Scientist: The surface this binder covers belongs to invasion protein IalB from Mesorhizobium. What is it like? Here are the sequences.

Target: MTTNNSAGRRVLAWAIVGAAMLAAHSARADTISEVVGDWTASVEDVNTGQDQRKTCTATASAKDPDDTAWTLKVSISDGDVLPPEAYPAVTVSAEKGDFPEGEGIPAVFDVDGTKVEVTVLGEVTDTGHQWVMENDNDTSQALFAAMNDADAVTFELQDSPVASLPVGGFDDAYRQLGEWCGFPTDDVAPAE

Starting binder: QERRSPREQMERLIARLPNIRSPEFREQMRRAYEEMKARDPDGSEADLEYLQRLYVRQRAREQ

A model of the two together, with the target as the first chain:
Amino acid sequence: MTTNNSAGRRVLAWAIVGAAMLAAHSARADTISEVVGDWTASVEDVNTGQDQRKTCTATASAKDPDDTAWTLKVSISDGDVLPPEAYPAVTVSAEKGDFPEGEGIPAVFDVDGTKVEVTVLGEVTDTGHQWVMENDNDTSQALFAAMNDADAVTFELQDSPVASLPVGGFDDAYRQLGEWCGFPTDDVAPAE
Amino acid sequence: QERRSPREQMERLIARLPNIRSPEFREQMRRAYEEMKARDPDGSEADLEYLQRLYVRQRAREQ
Repeated sequence: MTTNNSAGRRVLAWAIVGAAMLAAHSARADTISEVVGDWTASVEDVNTGQDQRKTCTATASAKDPDDTAWTLKVSISDGDVLPPEAYPAVTVSAEKGDFPEGEGIPAVFDVDGTKVEVTVLGEVTDTGHQWVMENDNDTSQALFAAMNDADAVTFELQDSPVASLPVGGFDDAYRQLGEWCGFPTDDVAPAE
Repeated sequence: QERRSPREQMERLIARLPNIRSPEFREQMRRAYEEMKARDPDGSEADLEYLQRLYVRQRAREQ
């Protein structure tokens, strides 16, 4: 139900919005999270009185030597076209830094030495900088398959490695998204 | 620090529509954005993420 709220409740508030509990909102969000290896998998069910959306995310995080927080996020919502017709979006975020913006920026996900070449849409956000992967289904499947057995991913922007993130347990995290958002996962994360 | 709100990010995304070849997609995305603006003038992260997914998926289709 719609329990995200003020400081007086002991129900575990959405951890991501702990700071936001100082500002009341008309929309309510229910979030369930589970740590799966190096990933935090979560499902958010947002009711606005007119819309109801379920969004599933898996997020891996790391800090670089300059204490900048980086995230790698895999996300899909129940209003999206689902696997195998389309795959979850892939987004990298950094809380600070001076990076180029634009579409079609060359990038690489280096997954324990397996390089997946992509282009990204890069933008400054309200929390830092973000890059959204602009790739087709074959490239998405290649990335996700490489991550299944991987320990780490290095994100490279325009030939420069900018972050390395631990990604252990991606297959279990991806399966959790499929359970919550209702899509088959064996094409990416086959059961052993 | 130059930070952009979800509304500002959506405006910048819409400004990229001339880079999309499909006129039908451009019209559909512009219309969806106007409906989102009417519903929530300040913009939300969820709406922004939805528009971003549509845009990057269309970009990939046209590559």

Colleague: It is a patch of strands and neighboring loops. The target's L121 and V132 form a small hydrophobic spot among acidic residues, including E101, E103, E123, D126 and E134. The binder, a 63-residue minibinder with three helices, meets it with its N-terminal loop, first helix and third helix. Every structure and outcome here is computed rather than measured, so even a believable effect on binding remains a prediction.

Scientist: Take V56A. The binder's V56, in the third helix, rests against the target's L121, V132 and E134. What happens with a smaller side chain?

Colleague: The variant ranks far worse than the starting design, and no reliable binding pose emerges. Alanine lacks valine's branching methyl groups, so it probably leaves the hydrophobic spot poorly covered.

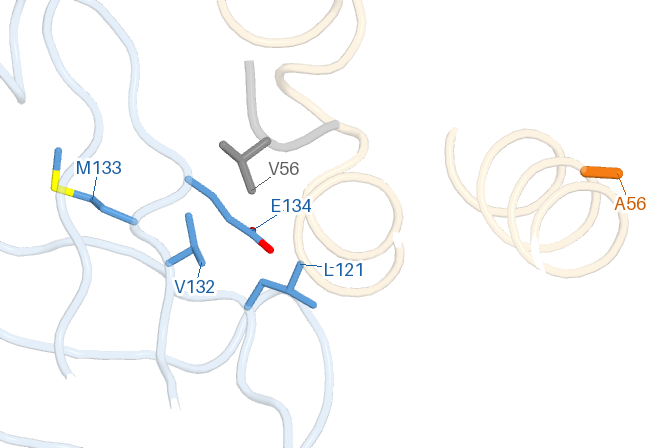
V56A laid onto the earlier design's pose near L121, V132 and E134, with the old side chain gray, the new one orange and target residues blue. In every panel, a dashed line is a polar contact in that particular model; some don't hold up in repeat predictions, and the text doesn't count them.

Scientist: What about R4L? In the binder's N-terminal loop, R4 forms salt bridges with the target's E101 and E123, touches V124, and pairs its backbone with those of T125 and D126.

Colleague: That is expected to hurt badly, and the variant's placement on the target becomes uncertain. Leucine could still offer backbone hydrogen bonds and nonpolar contact, so the likely loss is arginine's long reach and positive charge among the glutamates.

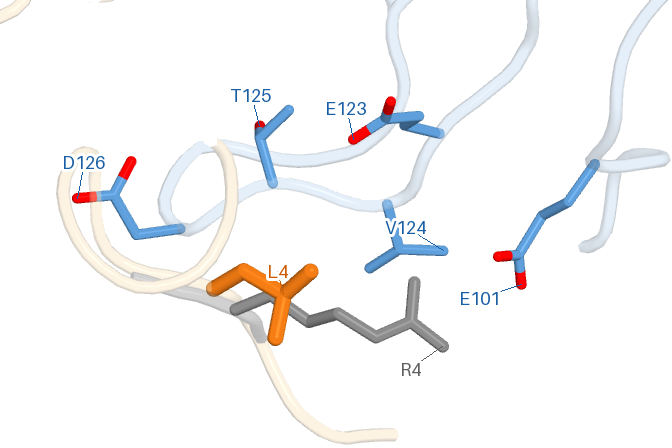
R4L with the target's E101, E123, V124, T125 and D126.

Scientist: Y55 in the binder's third helix lies against the target's E103 and hydrogen-bonds to it. How does Y55K fare?

Colleague: It ranks far worse, with no dependable model of the complex. Lysine beside a glutamate sounds reasonable, but charge alone appears insufficient here. Tyrosine's broad, rigid ring may provide a fit that a flexible chain cannot.

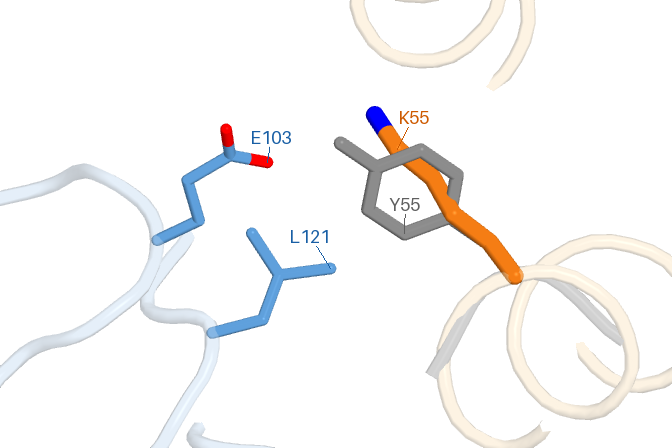
Y55K laid onto the earlier design's pose, with the target's E103 and L121.

Scientist: Back in the binder's N-terminal loop, R3 hydrogen-bonds to the backbone of the target's E95, D126 and T127, and leans on D126 and T127. What does R3A do?

Colleague: The variant ranks worse. Alanine still touches D126, but the hydrogen bonds disappear, and the binder's Y55 no longer lies snugly against the target's E103. The arginine probably helps hold the two loops together, using reach and hydrogen-bond donors that a methyl group lacks.

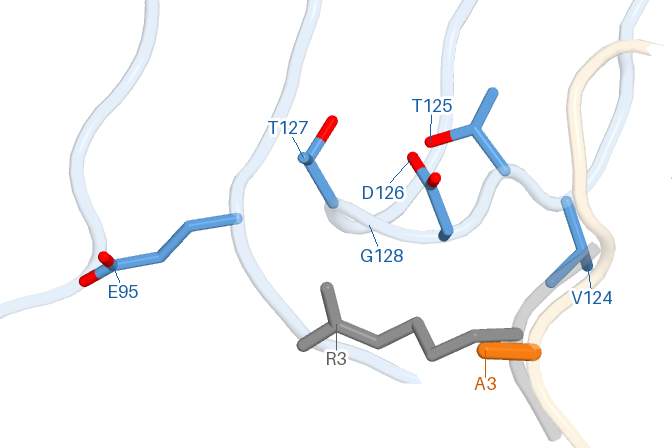
R3A with the target's E95, D126, T127 and nearby residues.

Scientist: Suppose R4M comes together with E49F. The binder's R4 pairs with the target's E101 and E123, while E49, in the third helix, forms a salt bridge with the target's K73.

Colleague: Together they are expected to hurt a great deal, and the predictions settle on no convincing pose. Each edit replaces a paired charge with a nonpolar group. Losing R4's charge would fit the R4L result, but the blame cannot be divided between these edits.

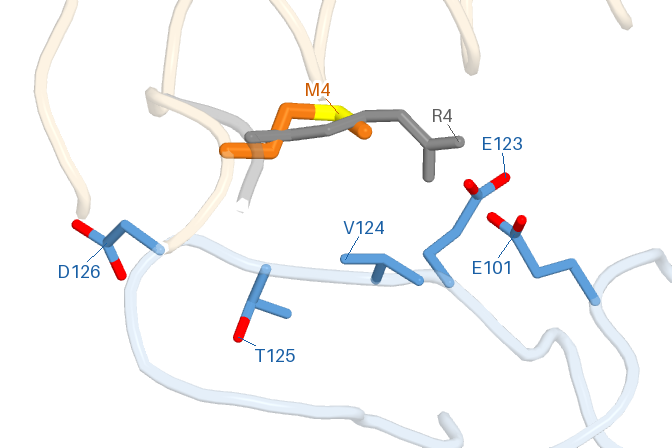
R4M laid onto the earlier design's pose, near the target's E101, E123 and D126.

Scientist: And R3E with R39K? The binder's R3 grips the target's backbone around D126, and R39, in the second helix, only grazes the target's Q50.

Colleague: This variant ranks worse. E3 merely brushes the target's V124, T125 and D126, and K39 makes no lasting contact. The binder's Q1 gains a hydrogen bond to H129 and its R59 settles against E134, while Y55 loses its close fit with E103. A negative charge near the target's D126 is a plausible cause, and R3A also points to that position, though R39K may contribute.

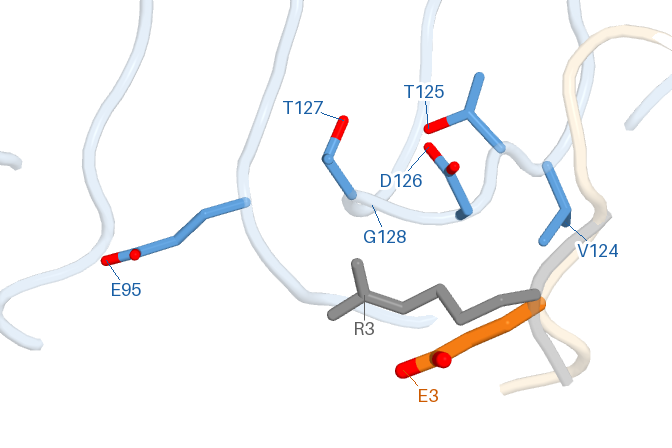
R3E with the target's V124, T125, D126 and surrounding residues.

Scientist: In the binder's first helix, R16 lies across the target's G102 and L121 and makes a salt bridge with E123. What comes of R16Y?

Colleague: It ranks far worse, and the binder cannot be placed with confidence. Arginine seems to do two jobs here, covering L121 with its hydrocarbon stem while its charged tip reaches an acid. Tyrosine has nonpolar surface, but a different shape and no positive charge.

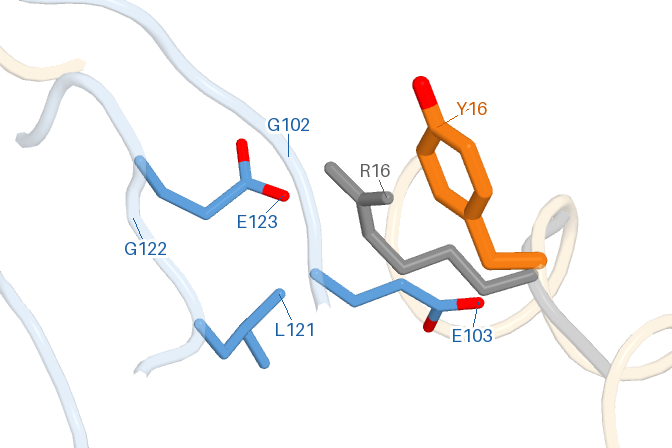
R16Y laid onto the earlier design's pose, near the target's G102, L121 and E123.

Scientist: Consider R53E with R59Y, both in the third helix. The binder's R53 hydrogen-bonds to the target's S77, pairs with D80 and touches A89. Its R59 rests on E103 and forms salt bridges with E103 and E134.

Colleague: The pair is expected to hurt severely, leaving no trustworthy pose. Glutamate would face a like charge at the target's D80, and tyrosine cannot keep R59's salt bridges. Either edit, or both, could be responsible.

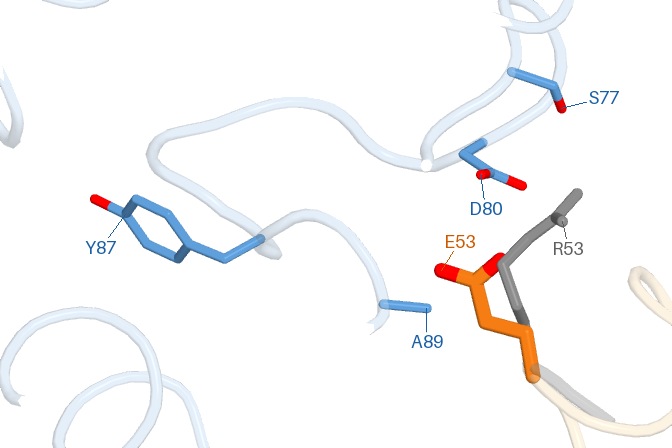
R53E laid onto the earlier design's pose, with the target's S77, D80, Y87 and A89.

Scientist: The binder's E2, near the tip of its N-terminal loop, makes only glancing contact with the target's V124. How does E2L compare?

Colleague: It ranks about the same, so the starting sequence remains the working design. Leucine just skims V124 and T125, probably too lightly to matter. The binder's R3 loses its hydrogen bond to the target's E95, and Y55 its close fit with E103, which suggests those particular contacts are dispensable.

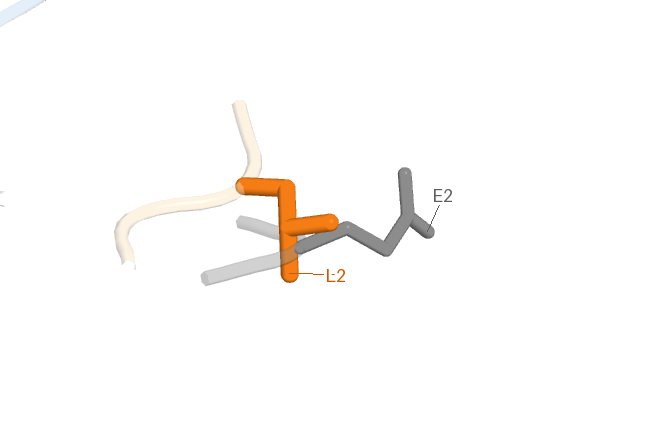
E2L, with no target residue close enough to be drawn.

Scientist: What about Q9R with R31Q? The binder's Q9, in the first helix, sits against the target's T125. R31, in the second helix, has no persistent contact with the target.

Colleague: The variant ranks better and becomes the working design, with both edits kept. R9 lies against the target's T125 and E123 and forms a salt bridge with E123, while Q31 makes no regular contact. The binder's Q52 gains a hydrogen bond to E123. Meanwhile, its R4 and R12 give up their salt bridges to E123, and R3 loses its bond to E95. So E123 changes partners, and arginine at position 9 may simply be better placed to serve it. That is an inference, since neither edit appears alone.

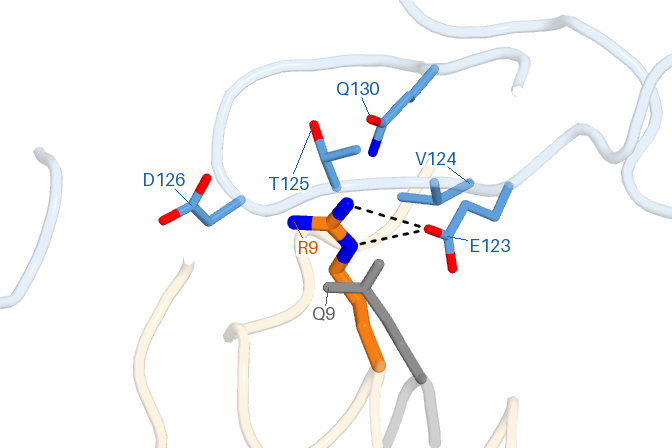
Q9R with the target's E123, T125 and neighboring residues.

Scientist: In that working design, the binder's A60, near the end of the third helix, rests against the target's N135 and D136. What does A60G do?

Colleague: It is expected to help, and is carried forward into the working design. Glycine has only faint contact with N135 and D136. The binder's Q63 gains a hydrogen bond to the target's T119, while R4 loses its backbone bond with T125. Glycine usually destabilizes a helix, but this near the end, its small size and flexibility may let the tail settle. The contacts alone do not establish the reason.

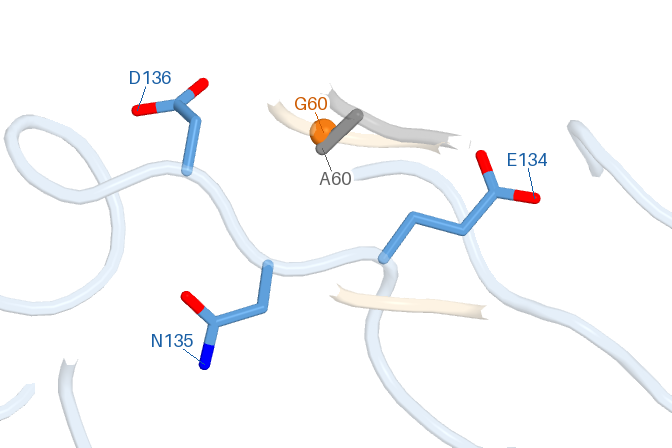
A60G with the target's E134, N135 and D136.

Scientist: The binder's E45, in the third helix, sits near the like charge of the target's D126 in the starting design, but has no consistent contact in the working design. How does E45Q rank?

Colleague: About level, and the edit is not kept. Q45 has no consistent contact either, so there is probably little repulsion left to relieve.

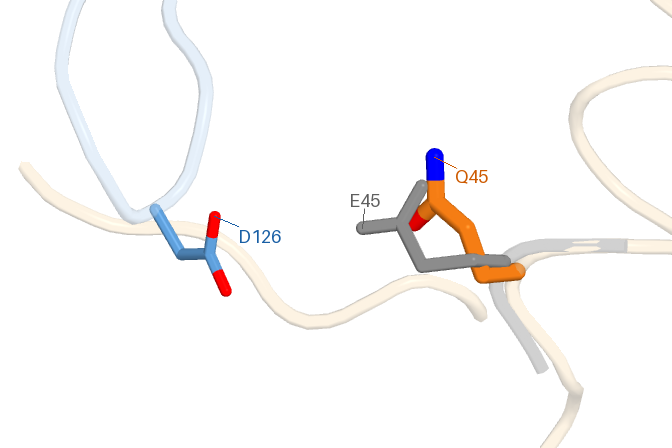
E45Q with the target's D126.

Scientist: And D40N? The binder's D40 is in the loop after the second helix, without a stable contact to the target.

Colleague: The ranking is essentially unchanged, and D40 stays. Asparagine also finds no partner on the target. Removing a negative charge seems to offer little this far from the acidic surface.

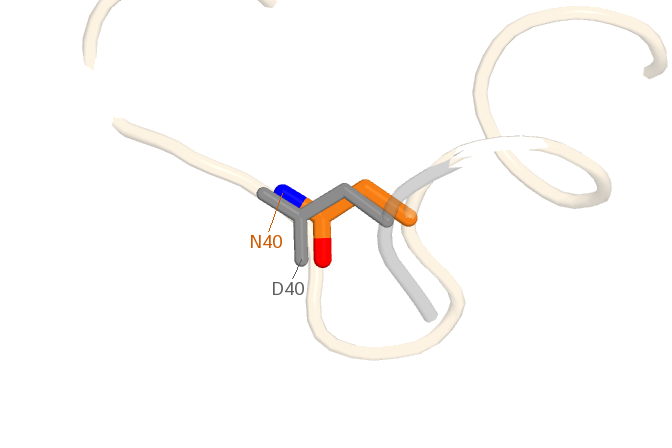
D40N, with no target residue near enough to show.

Scientist: Take R3Y with V56E. In the working design, the binder's R3 touches the target's D126. V56 covers L121, V132 and E134, and its backbone hydrogen-bonds with that of N135.

Colleague: That variant ranks far worse and has no reliable pose. Glutamate would put a charge on the hydrophobic spot, beside the target's acidic E134, and tyrosine removes a positive charge near D126. Both positions are sensitive to earlier edits, so neither can be singled out.

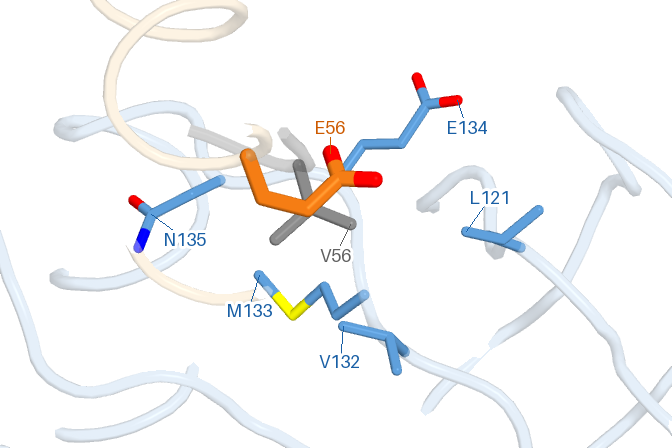
V56E with the target's L121, V132, E134 and N135.

Scientist: The binder's M29, in the second helix, has no sustained contact with the target. What is the outcome of M29F?

Colleague: It is expected to make little difference, and is not kept. Phenylalanine does not engage the target either, so the swap between hydrophobic side chains seems tolerated without adding to the interface.

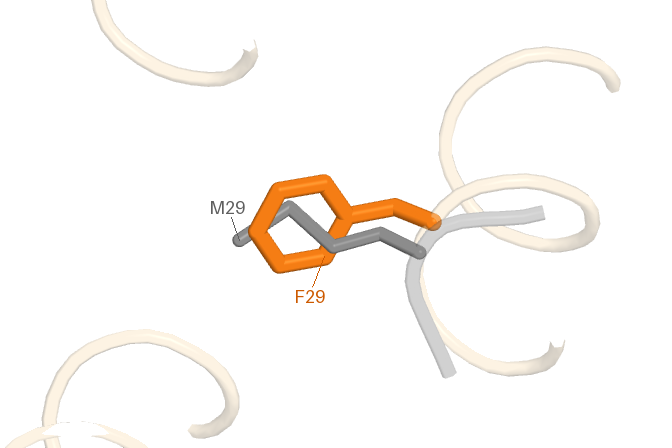
M29F, with no target residue within drawing range.

Scientist: Which design comes out best overall?

Colleague: The one carrying Q9R, R31Q and A60G. It ranks far better than the start, and its interface is predicted with confidence.

Final binder: QERRSPRERMERLIARLPNIRSPEFREQMRQAYEEMKARDPDGSEADLEYLQRLYVRQRGREQ

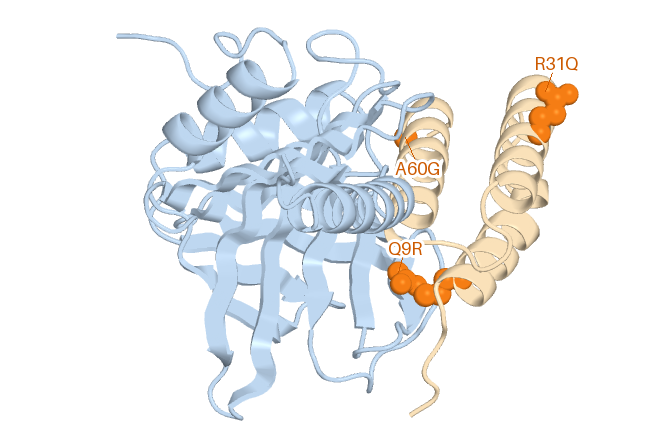
The whole final complex, with the target pale blue, the binder pale orange and the side chains that differ from the start as orange spheres.

Scientist: So what does this target want from a binder?

Colleague: The predictions favor a small hydrophobic contact surrounded by well-placed positive charges. On the binder, that means valine at position 56 over the target's L121 and V132, tyrosine at 55 hydrogen-bonding to E103, and arginines at 3 by D126, at 4 by E101, and at 16 across L121, now paired with E103.

With less direct evidence, they favor the binder's R9 by the target's E123, R53 by D80, R59 by E103 and E134, and E49 by K73. The modelled interface also pairs the binder's R12 with E101 and its D47 with the target's R53, though no edit probes these. Glycine at binder position 60 is preferred to alanine.

They argue against shrinking V56, stripping the charge from the interface arginines, placing acids beside the target's acids, or assuming that lysine can replace Y55. The edits at binder positions 2, 29, 40 and 45, which have little or no contact, are expected to change little.